Q: The target is thioredoxin from Nonlabens, with this sequence: MSKFGELINTEKPVLLSFFTEWNEESQSMQDILKNVAATLGDQAKVIKINVDKNVELSNALRIKTLPTFILYKSGEMMWRQSGIQDGNALVTLLQQYS

The starting minibinder has this sequence: DIVIDFYDLLEYLRKQYPVEKIKLPNGELFLVEEPIEFDENGFLKRRKRRYTAFYVKDGEITTFIFDDPSIDKNEVISEVIKKIQ

Computed backbone of the complex, before any changes:
Amino acid sequence: MSKFGELINTEKPVLLSFFTEWNEESQSMQDILKNVAATLGDQAKVIKINVDKNVELSNALRIKTLPTFILYKSGEMMWRQSGIQDGNALVTLLQQYS
Amino acid sequence: DIVIDFYDLLEYLRKQYPVEKIKLPNGELFLVEEPIEFDENGFLKRRKRRYTAFYVKDGEITTFIFDDPSIDKNEVISEVIKKIQ
């Protein structure tokens, strides 16, 4: 099984957060995402993906603006949104899939 | 800290979507057909066809994106061939 497939193919929800080192909006999500992960604990995984280090993946997923978030559950893309997200909204969303 | 290399990505894509390998004079083309559509709130609404084309030559990967649902596989291949000369 591919490394990416293993990453997202879990019973618990996985939130991928796409960012770059130089994009201010995606950087501003860093502390918020730490708090989301801490709040959810073992209920969900929150994983950051550096677009500059994952060009082919980002192109395949049509990552055009940053930040972009993708929620997977059991290997299936369930939700996707670009732009700054509210931390409490992300917690509520991930709880619905956990 | 996570890095997904191209061949790992390709292994994933082959299990999820139709992927065709096409041999070209100077390289190989991997054509991925996938349906994805989301509503204004970010939830899956319904699927529509799109293509991602990965052209591999001398270890370098060039990606072409085709989101127009009216374009078919042969048109995608023709467009890629025009762009790589």

A: All structures and effects on binding discussed here are computed predictions, not measurements.

Q: The first trial is L9I/F43Q/I61V. Binder Leu9 rests against target Glu56 and Leu57, Phe43 against target Trp79 and Leu93, and Ile61 against target Glu56. What happens?

A: The modelled interface deteriorates, so the starting design remains the parent sequence, the running best on which trials build. Ile9 and Val61 keep their partners, but Gln43 finds no stable contact. Losing an aromatic ring beside target Trp79 may be the cost, though the replacements are not separated.

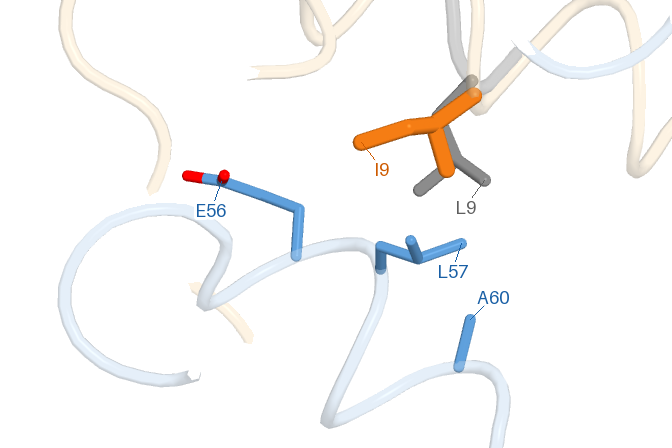
L9I is shown near target Glu56, Leu57 and Ala60, with the old side chain gray, the new one orange and target residues blue. Throughout, dashed lines are the polar contacts of just the one model drawn; only those that persist from model to model count as bonds in the text.

Q: What about D8E/Y12F/D67G? In the binder's first helix, Asp8 hydrogen-bonds to the backbone of target Lys3 and Phe4, and Tyr12 lies against target Phe4, Gly5 and Ile8. Binder loop residue Asp67 forms salt bridges with target Arg62 and Lys64.

A: This is predicted to be deleterious and is dropped. Glu8 keeps the hydrogen bonds, and Phe12 meets target Phe4, Ile8, Leu57 and Tyr72. Gly67 cannot form salt bridges, which is the likeliest source of the loss.

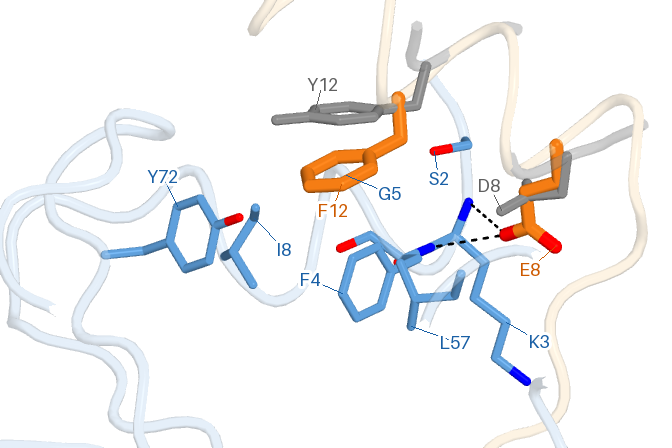
Y12F and D8E are shown with target residues including Lys3, Phe4, Ile8 and Tyr72.

Q: E34D shortens a binder strand residue that only grazes target Ala60 and Arg62. Does it matter?

A: It is predicted to be beneficial, and E34D enters the parent sequence. Asp34 merely brushes target Ala60, so the contacts do not explain the gain.

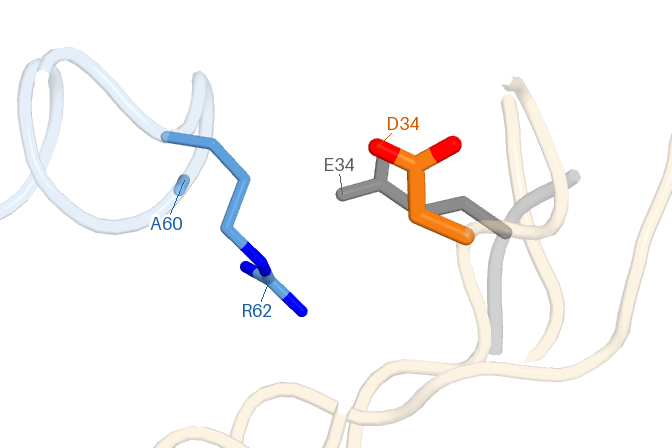
E34D is shown beside target Ala60 and Arg62.

Q: D8F/F38L/D67E changes binder Asp8, which bonds to the target's N-terminal backbone, and the salt-bridging Asp67. It also changes Phe38, which lies on target Met77, Trp79 and Arg80. How does it fare?

A: There is a large predicted loss, and the parent sequence stands. Glu67 keeps both salt bridges, but Phe8 loses the hydrogen bonds and Leu38 reaches only target Arg80. Either of those two changes could be responsible.

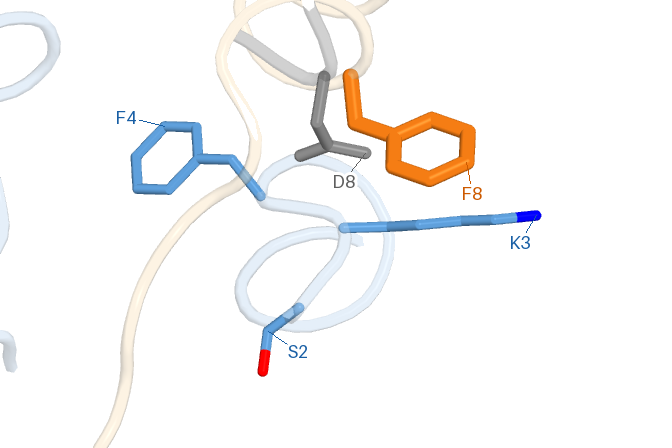
D8F is shown with target Ser2, Lys3 and Phe4.

Q: Binder Lys15, in the first helix, scarcely reaches target Met1. What does K15R do?

A: It is predicted to be neutral and is not kept. Arg15 is just as peripheral, which probably explains the indifference, although binder Phe38 loses contact with target Trp79.

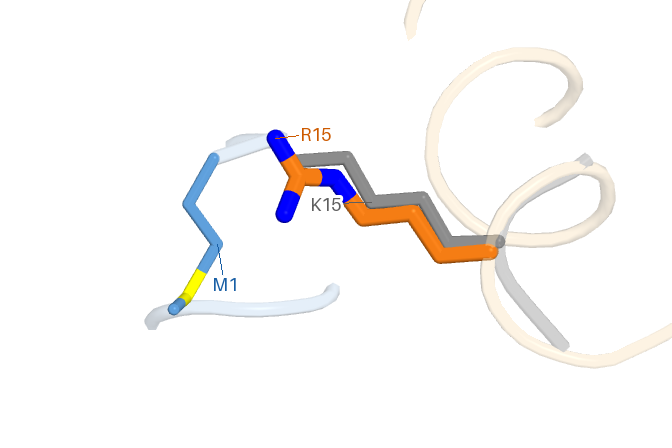
K15R is shown near target Met1.

Q: And T63S, where the binder's strand threonine sits against target Asn59?

A: Predicted binding is about the same, so the parent sequence stays. Ser63 keeps that contact and adds a hydrogen bond to Asn59, while binder Ile4 slips off target Leu57. A new hydrogen bond may gain little when it displaces bonds to water.

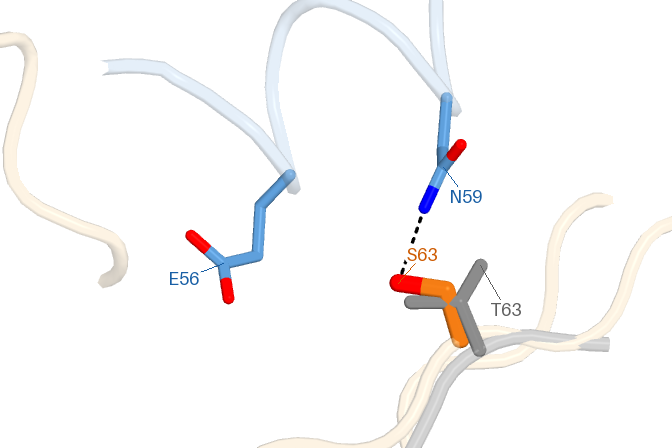
T63S is shown with target Glu56 and Asn59.

Q: Next is I4Y/D8N/F43H. Binder loop residue Ile4 touches target Phe4 and Leu57, Asp8 bonds to the backbone of target Lys3 and Phe4, and Phe43 meets target Trp79. What is the result?

A: It is predicted to be strongly deleterious and is discarded. The binder cannot be placed reliably on the target, so there are no contacts from which to assign blame.

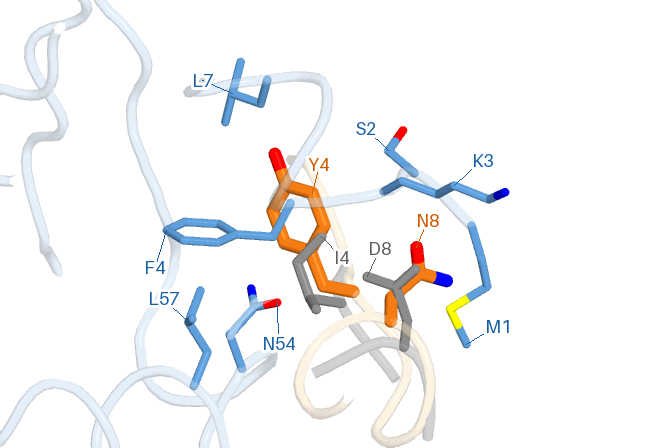
I4Y and D8N are shown with target residues including Lys3, Phe4, Asn54 and Leu57.

Q: I4W/E11N/G42R again changes binder Ile4, beside target Phe4 and Leu57. Binder Glu11 touches target Ser2, and Gly42 pairs backbone to backbone with target Arg80. What follows?

A: The modelled interface deteriorates sharply, and nothing is kept. Trp4 adds contacts with target Lys3 and Leu7, but Asn11 and Arg42 disengage, and binder Asn41 loses its backbone hydrogen bond to target Trp79. A side chain at position 42 may disrupt the strand pairing, though the other replacements could contribute.

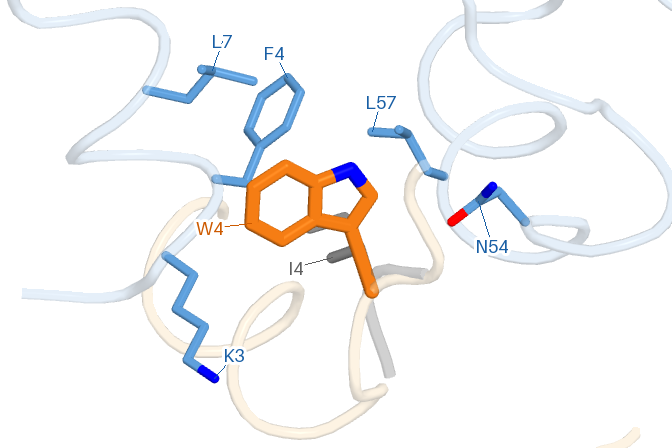
I4W is shown among target Lys3, Phe4, Leu7, Asn54 and Leu57.

Q: In K15R/L44P/R50V, binder Lys15 and Leu44 only skim target Met1 and Met78, respectively, while strand residue Arg50 lies against target Arg62. How does this compare?

A: It is predicted to boost binding, and all three join the parent sequence. Val50 still touches target Arg62, while Arg15 and Pro44 remain marginal. Elsewhere, binder Leu9 and Leu13 reach target Ala60, and Tyr12 trades contact with target Ile8 for a hydrogen bond to Tyr72. Relief of repulsion between the arginines is a plausible cause. K15R alone is neutral, but a role for Pro44 cannot be excluded.

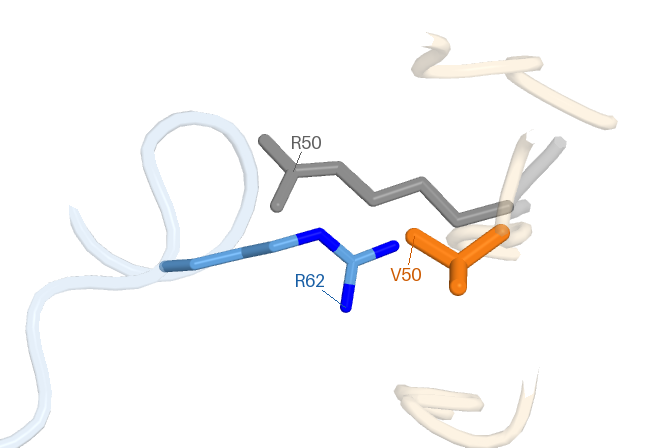
R50V is shown beside target Arg62.

Q: Binder Ile4 contacts target Phe4 and Leu57, and its backbone bonds to target Asn54. What does I4E do?

A: The predicted effect is neutral, and it is not adopted. Glu4 only grazes target Lys3, but binder Val3 now meets target Leu57, and Ile2 pairs with the backbone of target Phe4. The binder's N-terminus seems able to compensate by shifting.

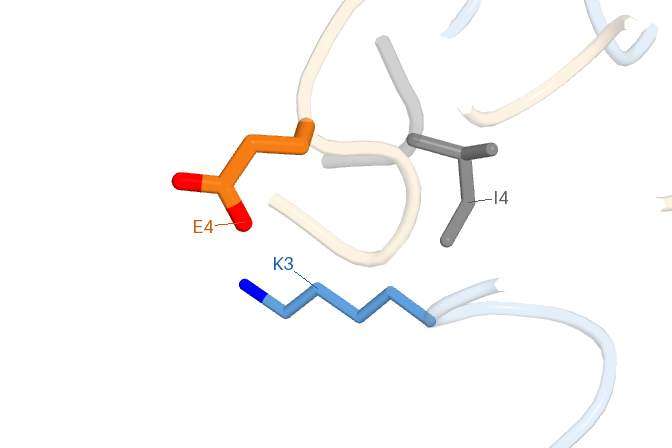
I4E is shown near target Lys3, with the old binder laid onto the new pose.

Q: D67A changes the binder aspartate that pairs with target Arg62 and Lys64. What is predicted?

A: A large loss, so Asp67 stays. Ala67 makes no lasting contact, and a few new hydrophobic contacts elsewhere do not make up for it. As a lone replacement, this is good evidence that the model favors a negative charge beside those basic residues.

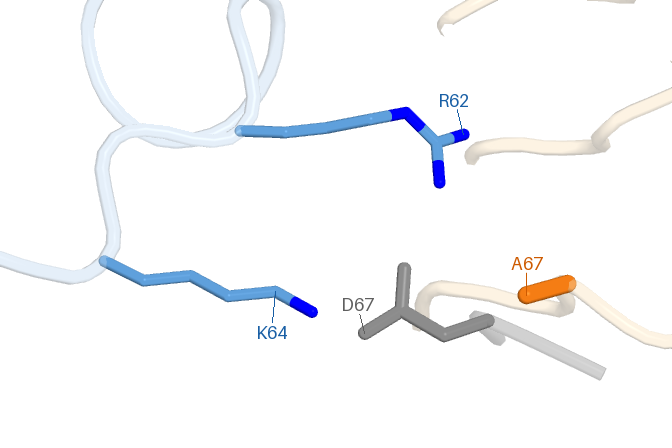
D67A is shown with target Arg62 and Lys64.

Q: How about V3E, at a binder loop position in faint contact with target Lys53 and Asn54?

A: The modelled interface is no better or worse, and the parent sequence is unchanged. Glu3 leans on target Lys53 without forming a salt bridge, so its charge probably adds little.

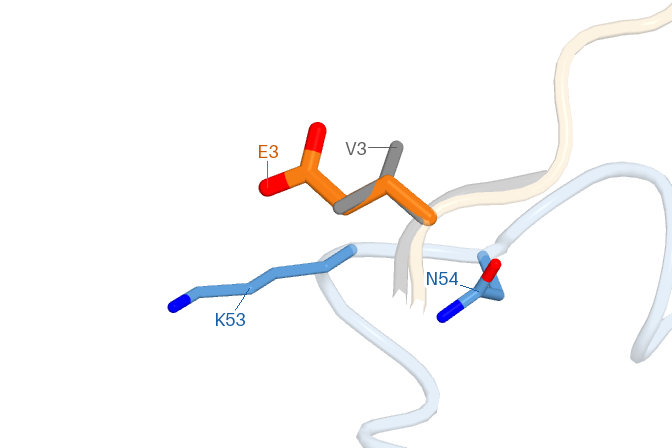
V3E is shown near target Lys53 and Asn54.

Q: Consider E40L/Y51R/F54H. Binder Glu40 and Tyr51 make backbone hydrogen bonds to target Gln81 and Arg62, respectively, and strand residue Phe54 covers target Glu56 and Ala60. What happens?

A: This is predicted to diminish binding greatly and is set aside. Leu40 keeps its backbone bond, but His54 retains only target Ala60, Arg51 disengages, and binder Thr52 loses its hydrogen bond to target Arg62. Placing a positive charge near Arg62 may be the problem, though it is not isolated.

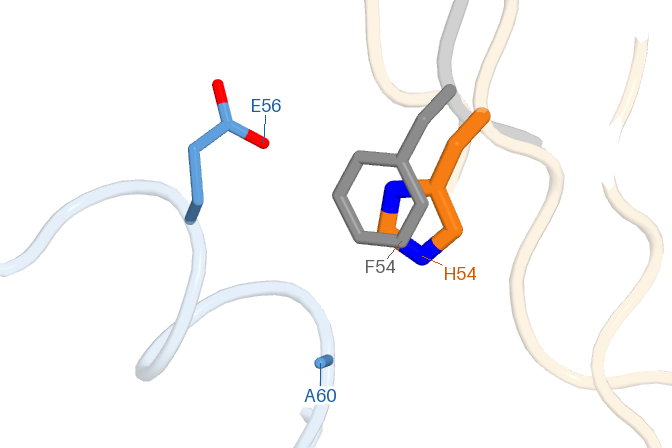
F54H is shown with target Glu56 and Ala60.

Q: In I4V/Y12F/T63S, binder Ile4 touches target Phe4 and Leu57, Tyr12 touches target Phe4 and hydrogen-bonds to Tyr72, and Thr63 meets target Asn59. What is the outcome?

A: The modelled interface improves, and all three pass into the parent sequence. Val4 keeps target Phe4, Ser63 hydrogen-bonds to target Asn59, and Phe12 nestles among target Phe4, Gly5, Ile8 and Tyr72. Binder Glu11 also gains a bond to the backbone of target Met1. Removing the hydroxyl may let the ring settle into this largely nonpolar patch, but only T63S has been seen alone, when it was neutral.

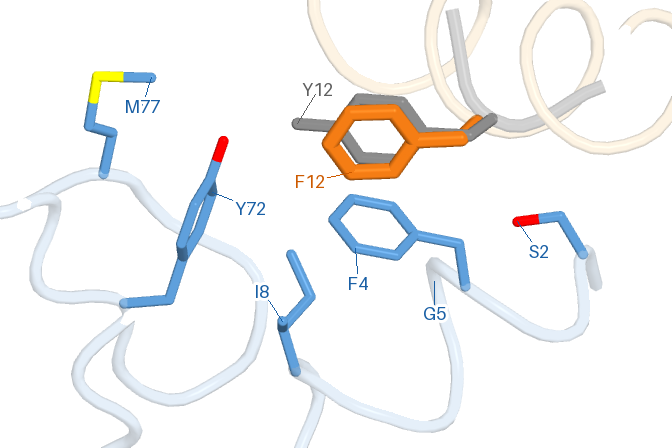
Y12F is shown with target residues including Phe4, Gly5, Ile8 and Tyr72.

Q: E40Q/G42S/F43Y changes binder Glu40 and Gly42, whose backbones bond to target Gln81 and Arg80, and Phe43, which rests on target Trp79. How does it do?

A: It gives a predicted loss and is not carried forward. All three new residues lose steady contact, and binder Asn41 no longer bonds to target Trp79. The segment appears to peel away from the target strand.

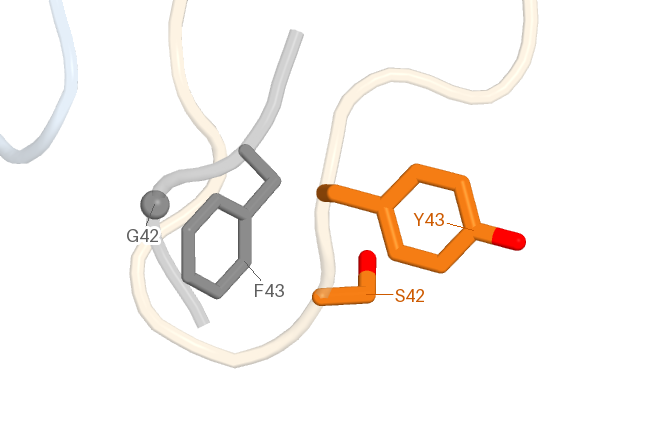
G42S and F43Y are shown with the old binder laid onto the new pose and no target residue close enough to draw.

Q: What about F43Y alone, on the binder ring that meets target Trp79?

A: It is predicted to be neutral, so the parent sequence keeps Phe43. Tyr43 holds the same contact. The previous loss therefore probably involves G42S or E40Q, with glycine the stronger suspect because its backbone pairs directly with the target's.

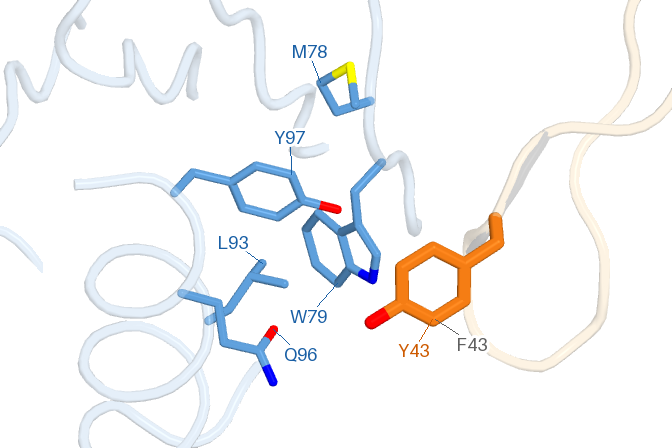
F43Y is shown with target residues including Trp79, Leu93 and Tyr97.

Q: In D8L/F38W/N41A, binder Asp8 bonds to the backbone of target Lys3 and Phe4, Phe38 lies on target Met77, Trp79 and Arg80, and Asn41 bonds through its backbone to target Trp79. What results?

A: The modelled interface deteriorates markedly, and the parent sequence stands. Trp38 and Ala41 preserve their contacts, whereas Leu8 hardly reaches target Ser2 and binder Glu11 lets go of target Met1. Losing the aspartate's hydrogen bonds is the likeliest cause.

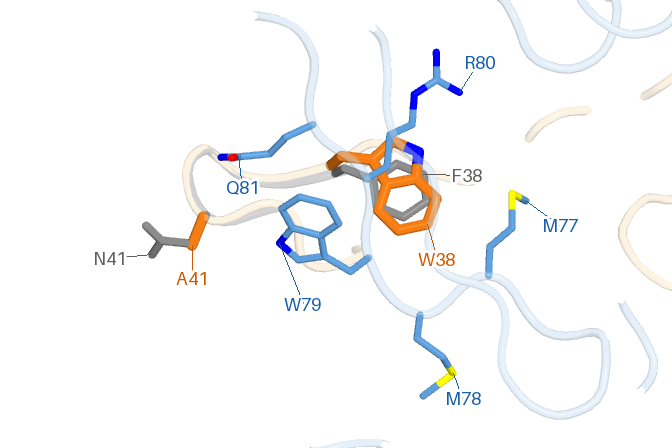
F38W and N41A are shown along target Met77 to Gln81.

Q: And D8E/R47Y/I65T? Binder Asp8 holds that same target backbone, loop residue Arg47 sits near the like charge of target Arg62, and Ile65 touches target Asn59.

A: A large loss is predicted, and none is kept. Glu8 only brushes target Ser2 and Gly5, Tyr47 has no stable partner, and Thr65 leaves Asn59 to graze target Lys64. Glutamate keeps the backbone bonds in D8E/Y12F/D67G, so its extra length may be only part of the explanation.

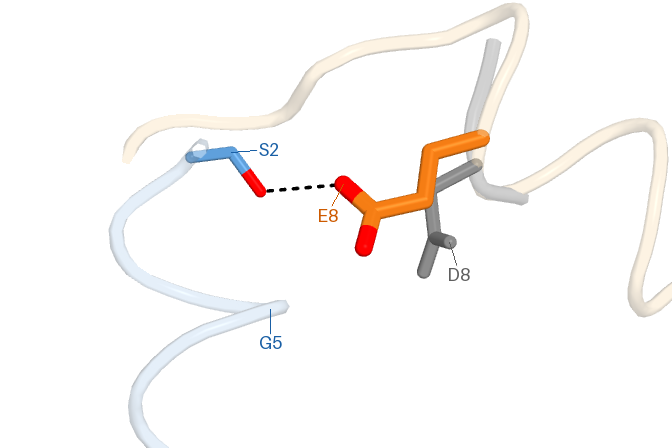
D8E is shown near target Ser2 and Gly5, with the old binder laid onto the new pose.

Q: Which design is best overall?

A: The one carrying I4V/Y12F/K15R/E34D/L44P/R50V/T63S, with a confidently modelled interface and a large predicted gain over the start: DIVVDFYDLLEFLRRQYPVEKIKLPNGELFLVEDPIEFDENGFPKRRKRVYTAFYVKDGEITSFIFDDPSIDKNEVISEVIKKIQ

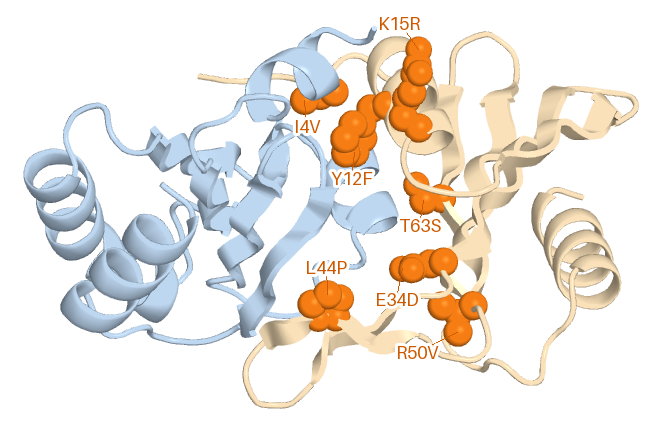
The whole final complex is shown with the target pale blue, the binder pale orange and side chains that differ from the start as orange spheres.

Q: What does this target want from a binder?

A: Most clearly, the predictions favor an acidic residue at binder position 67, facing target Arg62 and Lys64. They also appear to favor uncharged residues at nearby positions 50 and 51.

On the binder's first helix, they favor Asp8 against the backbone of target Lys3 and Phe4. Every trial replacing it loses, although none changes it alone. Nonpolar side chains suit the rest of that face, with Phe12 by target Phe4 and Ile8, and Leu9 and Leu13 by target Ala60. Along target Met77 to Gln81, the preferred pattern is binder Gly42 for backbone pairing, flanked by aromatic rings at 38 and 43.

Binder positions 3, 4, 15 and 63 tolerate the single replacements tried, though large aromatics at 4 appear only in losing combinations. The predictions argue against removing the charge at 67 and, less directly, against replacing Asp8, adding a side chain at 42 or bringing more positive charge near target Arg62.